Biochemist: The target is bleomycin resistance protein: MSGWPRTDSRATTAKRYMFKAAIPVLHVSNSAAAEEFYCNRLGFRQEFAYRPFGGPDPCYMGLARDEAELHVSSFSGDGVAGGVVFLLVDDVDELHEELRRKGVPIDTGPIDQDWGNREMYVKDADGNSIRFFCPIGG

The starting nanobody is: EVQLLESGGGEVQPGGSLRLSCAASGFAFSDYWMHWYRQAPGKQREWVSTIDTIGATYYAESVKGRFTISRDNAKNTLYLQMSSLRAEDTAVYYCARSRKYSDEDIVWGQGTLVTVKP

In silico complex, binder last:
């Protein structure tokens, strides 16, 4: 029994086949309006904006806030208008006060849902629903 | 060889209309995004309008509501219908093609002059 080789961590170079993240792509009709809503009102930071043809649109834009990442695109065929994204947040009520101060209309909530979340929904100009949630009691 | 040949330019009175055409050859026209650009005397070339492979359209704010881009894939032809023309629309108009996300392989036409007289 002594002398069995230990598993050497270098002995395998096998890749770990794990998904790392999902990044939603939402369709927007106007990149300037999307910047106003997502960056100025919802507090996302614009990580990049790609406008290959010299106009404001079409534009592909990467947005991030804290650990959340979201892309918006005015390119035809990228995403479908009226998309839905849930965003897990620490405190829906604190975010609600922030968004009210920023003039963001609240579509729904804050509300306690029967499935155990406190939730609040807002919509952009294209009807994309951004749904903030946190567990009740969590 | 890839060619883009614009036509339909000319002189027009303010408030008038013109239709520009761009005859394309040497590539699979229906696979490319198509564009109109313009360059006024003494100015940089500026983007005017884009139409994608499935007919979605994009317009510069200065021409929105007055210009209409269209394409006929059976005829390998791009169009720009210009209405309510103004003096500031005076420019050489260029047809261009590209891929969806890339400006690296843009091919330009030779241009057609549009003059809006006072």
């Amino acid at each position: 029994m002594s002398g069995w080789p230990r598993t050497d961590s270098r002995a395998t170079t096998a890749k770990r086949y794990m998904f790392k993240a999902a990044i939603p792509v939402l369709h927007v009709s106007n990149s300037a309006a999307a910047e106003e809503f997502y960056c100025n009102r919802l507090g996302f930071r614009q990580e990049f904006a790609y406008r290959p043809f010299g106009g404001p649109d079409p534009c592909y834009m990467g947005l991030a806030r804290d650990e959340a990442e979201l892309h918006v695109s005015s390119f035809s065929g990228d995403g479908v208008a009226g998309g839905v994204v849930f965003l897990l947040v620490d405190d829906v009520d604190e975010l609600h006060e922030e968004l009210r101060r920023k003039g963001v209309p609240i579509d729904t909530g804050p509300i306690d849902q029967d499935w155990g979340n406190r939730e609040m929904y807002v919509k952009d100009a294209d009807g994309n629903s951004i749904r903030f949630f946190c567990p009740i009691g969590g | 060889e890839v060619q883009l040949l614009e036509s339909g330019g000319g002189e027009v009175q303010p408030g008038g209309s013109l239709r520009l055409s761009c005859a394309a050859s040497g590539f699979a026209f229906s696979d490319y995004w198509m564009h109109w650009y313009r360059q006024a005397p003494g100015k940089q070339r500026e983007w005017v309008s884009t139409i994608d492979t499935i007919g979605a359209t994009y317009y510069a704010e200065s021409v929105k509501g007055r210009f209409t881009i269209s394409r006929d894939n059976a005829k390998n032809t791009l169009y720009l219908q210009m209405s309510s023309l103004r003096a500031e629309d005076t420019a050489v108009y260029y047809c261009a093609r590209s891929r969806k996300y890339s400006d690296e392989d843009i091919v330009w036409g030779q241009g057609t002059l549009v003059t809006v007289k006072p």

Structural biologist: Every structure and binding effect here is a computer prediction, not a measurement.

Biochemist: Numbering each chain sequentially, the first candidate puts Asp52→Tyr and Arg99→Ile into the nanobody. What happens?

Structural biologist: Asp52 in CDR2 hydrogen-bonds to target Ser76, while Arg99 in CDR3 grazes target Phe53. Predicted binding is far weaker, with no reliable pose, so the starting design remains the incumbent. Tyrosine may crowd Ser76, but either mutation could be responsible.

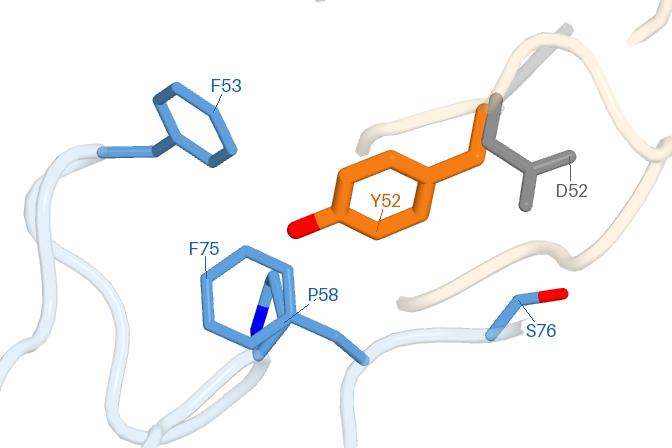
Asp52→Tyr overlaid on the incumbent's pose, with the old side chain gray, the new orange, and target Phe53, Pro58, Phe75 and Ser76 blue. Each close-up shows one of several predicted models, with close polar atoms joined by dashes; the text goes by what most predictions agree on, which may be fewer bonds.

Biochemist: What about Lys100→Ile in CDR3?

Structural biologist: Lys100 rests against target Phe75, hydrogen-bonds to the backbone of Ser76 and forms a salt bridge with Asp78. Computed binding goes down sharply, and the incumbent stays. No convincing complex emerges, probably because a short, branched hydrocarbon can replace neither polar contact.

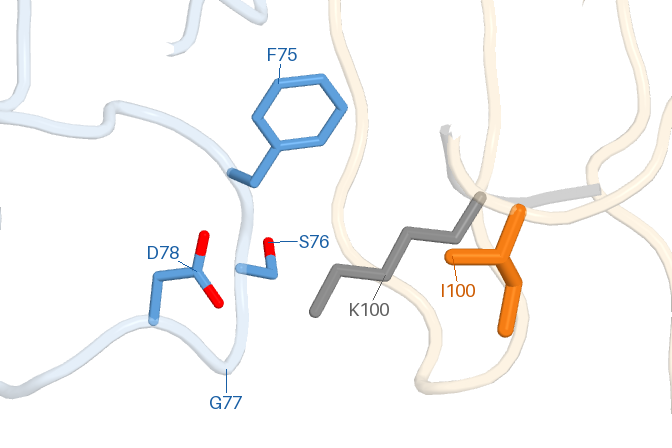
Lys100→Ile beside target Phe75, Ser76, Gly77 and Asp78.

Biochemist: And Lys100→Met, replacing that same lysine with a long, unbranched side chain?

Structural biologist: It is expected to reduce affinity greatly, and its placement is uncertain. Methionine approximates lysine's shape without the charge, which suggests that the ammonium group matters here. Lysine stays.

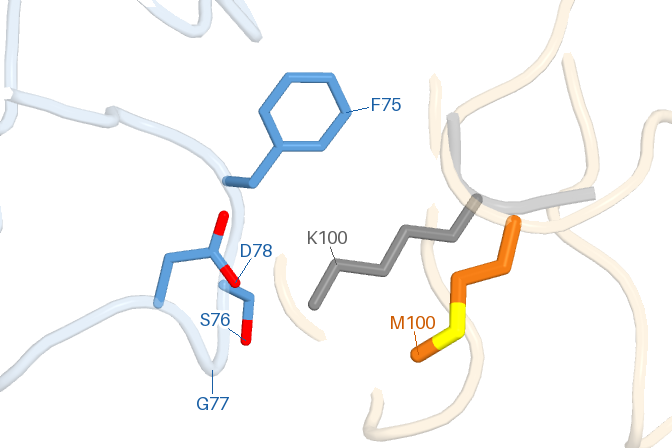
Lys100→Met overlaid on the incumbent's pose, near target Phe75, Ser76 and Asp78.

Biochemist: How does Ile54→Val with Tyr101→Trp fare?

Structural biologist: Ile54 in CDR2 only brushes target Ser76. Tyr101 in CDR3 lies against target Phe75 and Asp78, hydrogen-bonding to Asp78 and, through its own backbone, to target Tyr50. Predicted binding is much weaker, and the pair is dropped. There is no dependable pose; the larger indole may fit poorly, though the valine could contribute.

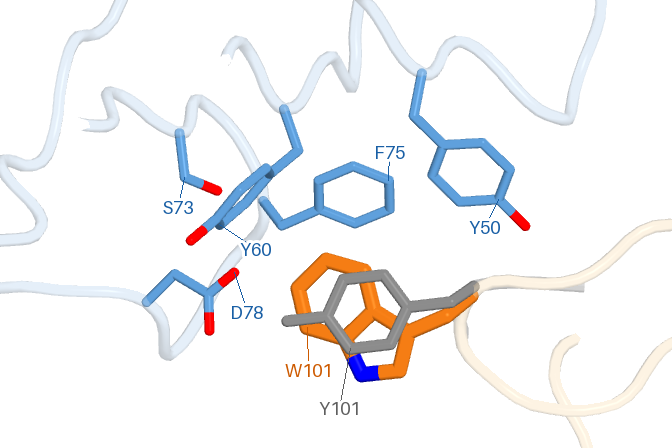
Tyr101→Trp with target Tyr50, Phe75 and Asp78.

Biochemist: What does Tyr58→Leu do in CDR2?

Structural biologist: Tyr58 sits against target Asp57 and Pro58 and hydrogen-bonds to the backbones of Ser74 and Ser76. Computed binding goes down steeply, leaving the incumbent in place. The candidate finds no settled position, perhaps because leucine offers neither a flat ring nor hydrogen bonds.

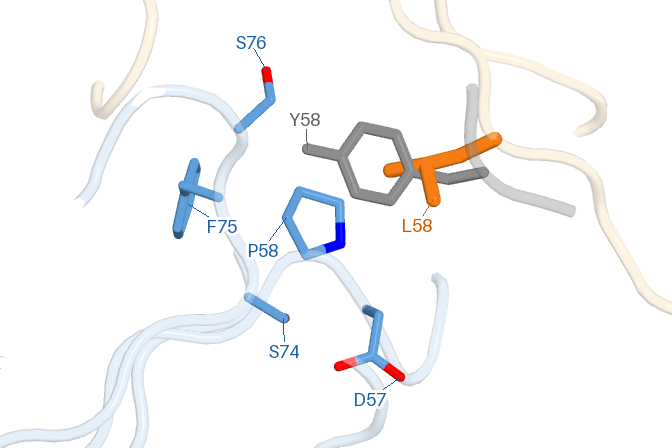
Tyr58→Leu near target Asp57, Pro58, Ser74 and Ser76.

Biochemist: And Tyr58→Trp, at the same site?

Structural biologist: This mutation is expected to enhance affinity, and the candidate becomes the incumbent. Tryptophan keeps the contact with target Asp57 and Pro58 but loses the backbone hydrogen bonds. Aromatic faces pair well with proline, so the broader ring plausibly more than repays that loss.

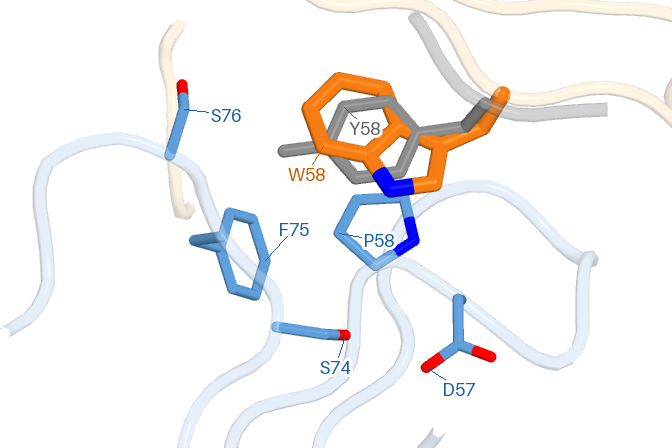
Tyr58→Trp near target Asp57, Pro58, Ser74 and Ser76.

Biochemist: On that background, what about Tyr101→Phe?

Structural biologist: This keeps the ring that meets target Phe75 and removes the hydroxyl. Predicted binding is far weaker, with no trustworthy pose, so tyrosine is retained. The likeliest cause is loss of its hydrogen bond to target Asp78.

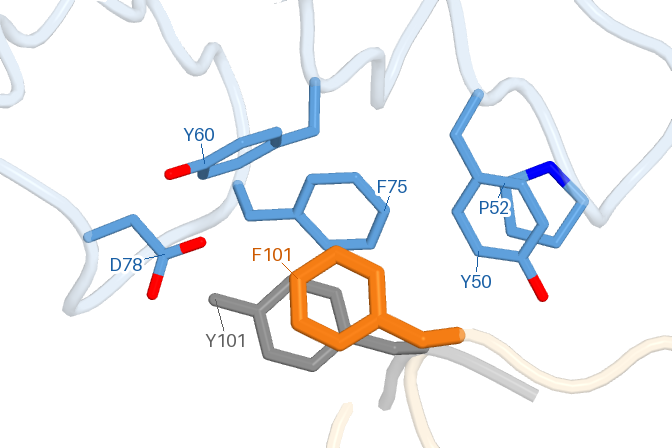
Tyr101→Phe with target Tyr50, Phe75 and Asp78.

Biochemist: Suppose Trp58→Leu comes with Lys100→Tyr?

Structural biologist: That replaces the ring on target Asp57 and Pro58 and the lysine engaging target Phe75, Ser76 and Asp78. The combination is expected to reduce affinity severely and is not kept. No clear arrangement emerges. Both mutations may hurt, given the earlier candidates at these positions.

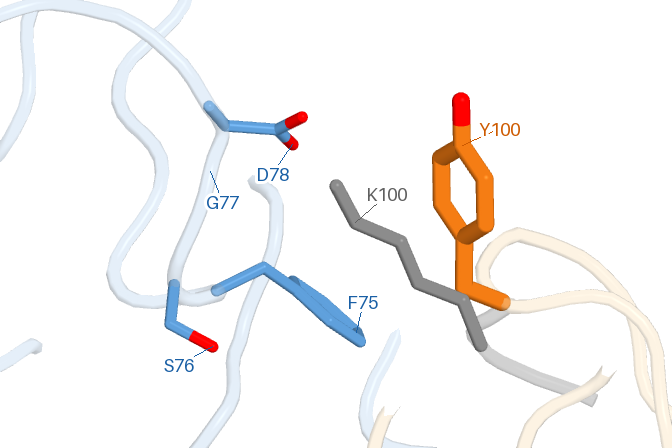
Lys100→Tyr beside target Phe75, Ser76, Gly77 and Asp78.

Biochemist: What comes of Ala28→Thr with Asp103→Val?

Structural biologist: Ala28 in CDR1 has no consistent target contact; Asp103 in CDR3 leans on target Pro52. Computed binding goes up, and both mutations enter the incumbent. Val103 touches target Pro52 and Phe53, and the nanobody's Thr50 now meets Phe53 too. A nonpolar side chain probably suits this hydrophobic patch better than a carboxylate, although neither mutation is assessed alone.

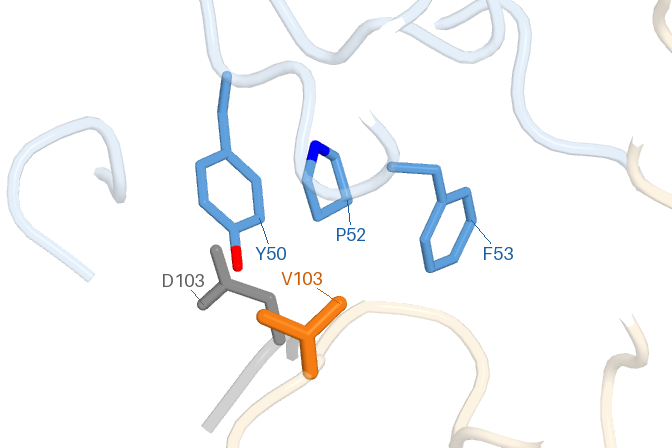
Asp103→Val with target Tyr50, Pro52 and Phe53.

Biochemist: How about Asp52→Gly?

Structural biologist: That removes the side chain hydrogen-bonded to target Ser76. Predicted binding is essentially unchanged, so the incumbent keeps aspartate. Glycine makes no lasting contact, but the nanobody's Ile54 settles against Ser76. Either that compensates, or the hydrogen bond may be worth little.

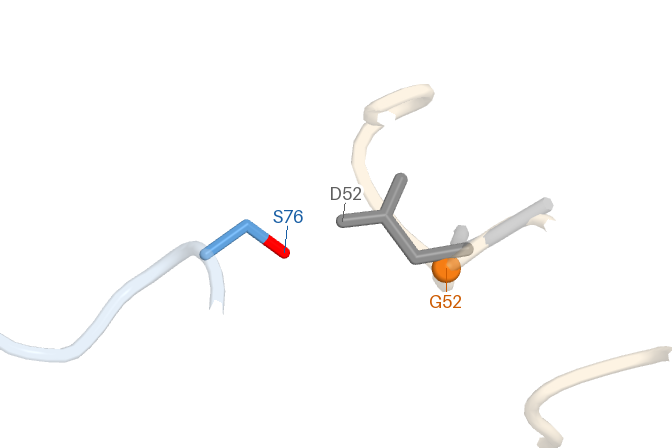
Asp52→Gly beside target Ser76.

Biochemist: And Trp58→Tyr, in the present incumbent?

Structural biologist: Trp58 lies against target Asp57 and Pro58. With tyrosine, computed binding goes down, so tryptophan stays. Tyrosine touches the same residues and regains the backbone hydrogen bonds to target Ser74 and Ser76, again suggesting that ring area matters more than those bonds.

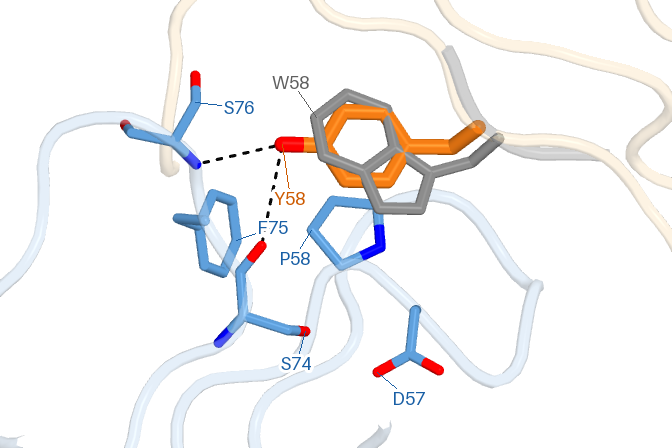
Trp58→Tyr near target Asp57, Pro58, Ser74 and Ser76.

Biochemist: What happens with Lys100→Leu?

Structural biologist: Lys100 still engages target Phe75, Ser76 and Asp78. Leucine makes predicted binding much weaker and is set aside. The complex cannot be placed reliably; like the other replacements here, leucine lacks the positive charge that Asp78 appears to favor.

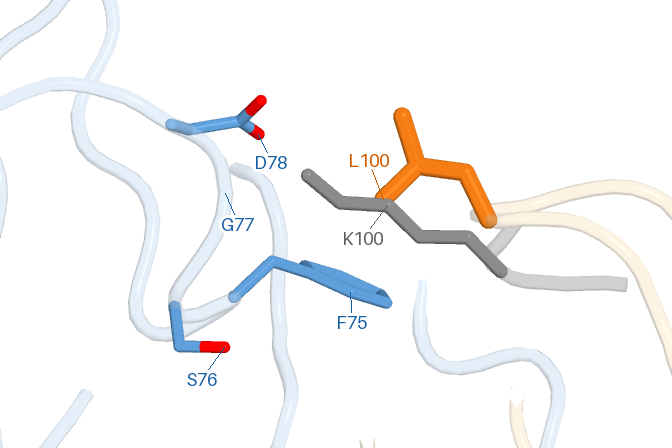
Lys100→Leu beside target Phe75, Ser76, Gly77 and Asp78.

Biochemist: In CDR1, what does Trp33→Met do?

Structural biologist: In the incumbent, Trp33 contacts target Phe53 and Phe75. The mutation is expected to enhance affinity and is carried forward. Met33 keeps only Phe53, while the nanobody's Ile54 gains contact with target Ser76. A slimmer, flexible side chain may let the surfaces settle together, but the contacts alone don't explain the gain.

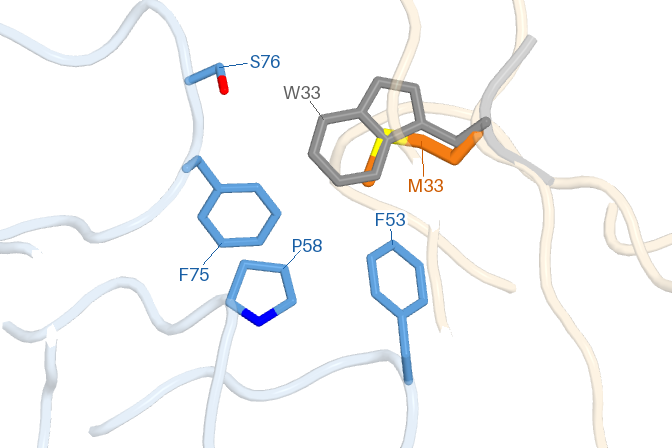
Trp33→Met among target Phe53, Pro58, Phe75 and Ser76.

Biochemist: And Ile54→Phe together with Tyr101→Glu?

Structural biologist: Ile54 now rests on target Ser76, and Tyr101 still engages target Tyr50, Phe75 and Asp78. Predicted binding is weaker, so the incumbent stands. Phe54 maintains the Ser76 contact, but Glu101 keeps only the backbone hydrogen bond to Tyr50. Lost contacts and repulsion from Asp78 are plausible causes. Why this pair costs less than phenylalanine at 101 is unclear.

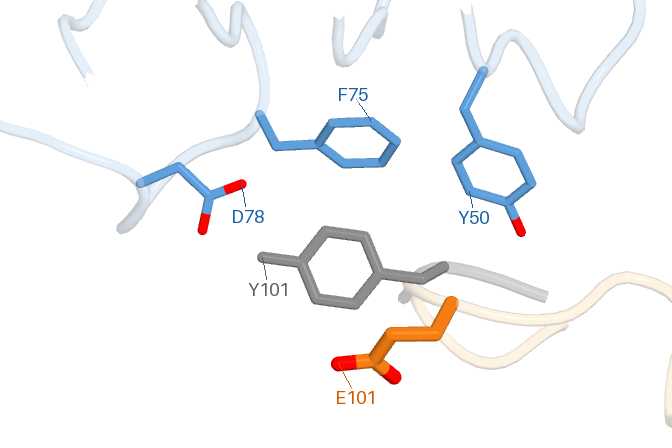
Tyr101→Glu with target Tyr50, Phe75 and Asp78.

Biochemist: What about Trp58→Leu with Ser102→Asp?

Structural biologist: Trp58 covers target Asp57 and Pro58, while Ser102 in CDR3 only skims target Tyr50. Computed binding goes down a long way, and neither mutation is kept. No credible pose results. Losing the ring could suffice, as the earlier leucine candidates suggest, but the added charge may also matter.

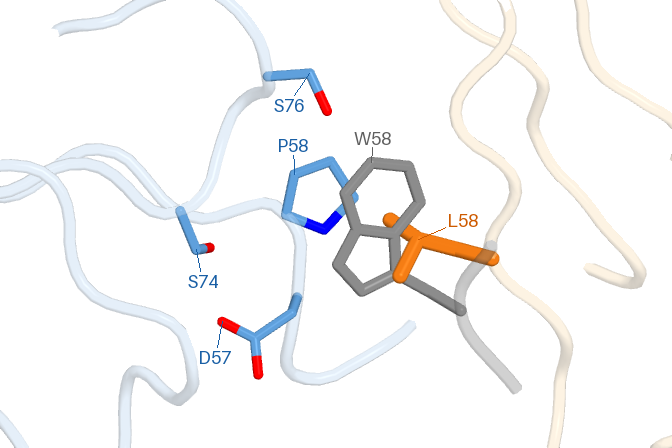
Trp58→Leu near target Asp57, Pro58, Ser74 and Ser76.

Biochemist: Which candidate ranks highest overall?

Structural biologist: The one carrying Ala28→Thr, Trp33→Met, Tyr58→Trp and Asp103→Val. Its predicted binding is far stronger than the starting nanobody's, and its interface is modelled with confidence. Its sequence is: EVQLLESGGGEVQPGGSLRLSCAASGFTFSDYMMHWYRQAPGKQREWVSTIDTIGATWYAESVKGRFTISRDNAKNTLYLQMSSLRAEDTAVYYCARSRKYSVEDIVWGQGTLVTVKP

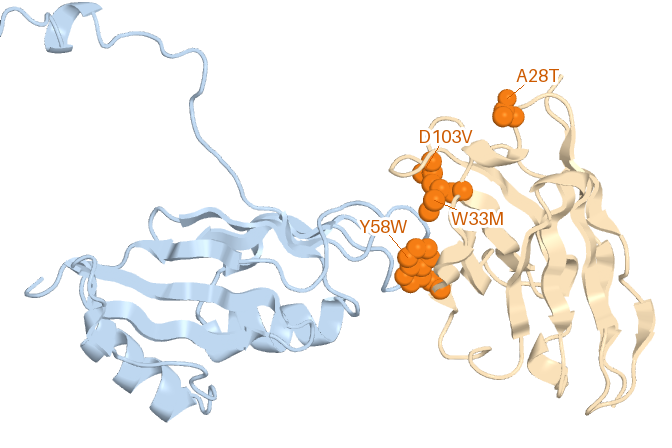
The whole final complex, with the target pale blue, the nanobody pale orange and side chains that differ from the start as orange spheres.

Biochemist: So what does this target want from a binder?

Structural biologist: The predictions favor gripping two target loops with different chemistry. The loop from Pro52 to Pro58 mainly suits nonpolar surfaces. Its Phe53 is surrounded by the nanobody's Met33, His35, Trp47, Thr50 and Val103, with Tyr37 hydrogen-bonding to its backbone; of these, only positions 33 and 103 are varied. Methionine outranks tryptophan at 33, and valine appears to suit 103, though it comes paired with Thr28. At nanobody position 58, a broad aromatic face is preferred: tryptophan, then tyrosine, with leucine far behind.

Along the target loop from Ser74 to Asp78, the predictions favor side chains that both lie against Phe75 and offer Asp78 a polar partner: positively charged Lys100 and hydroxyl-bearing Tyr101. The hydrogen bond from the nanobody's Asp52 looks dispensable by comparison. For predicted affinity, avoid uncharged replacements at 100, giving up tyrosine at 101, and losing the aromatic ring at 58.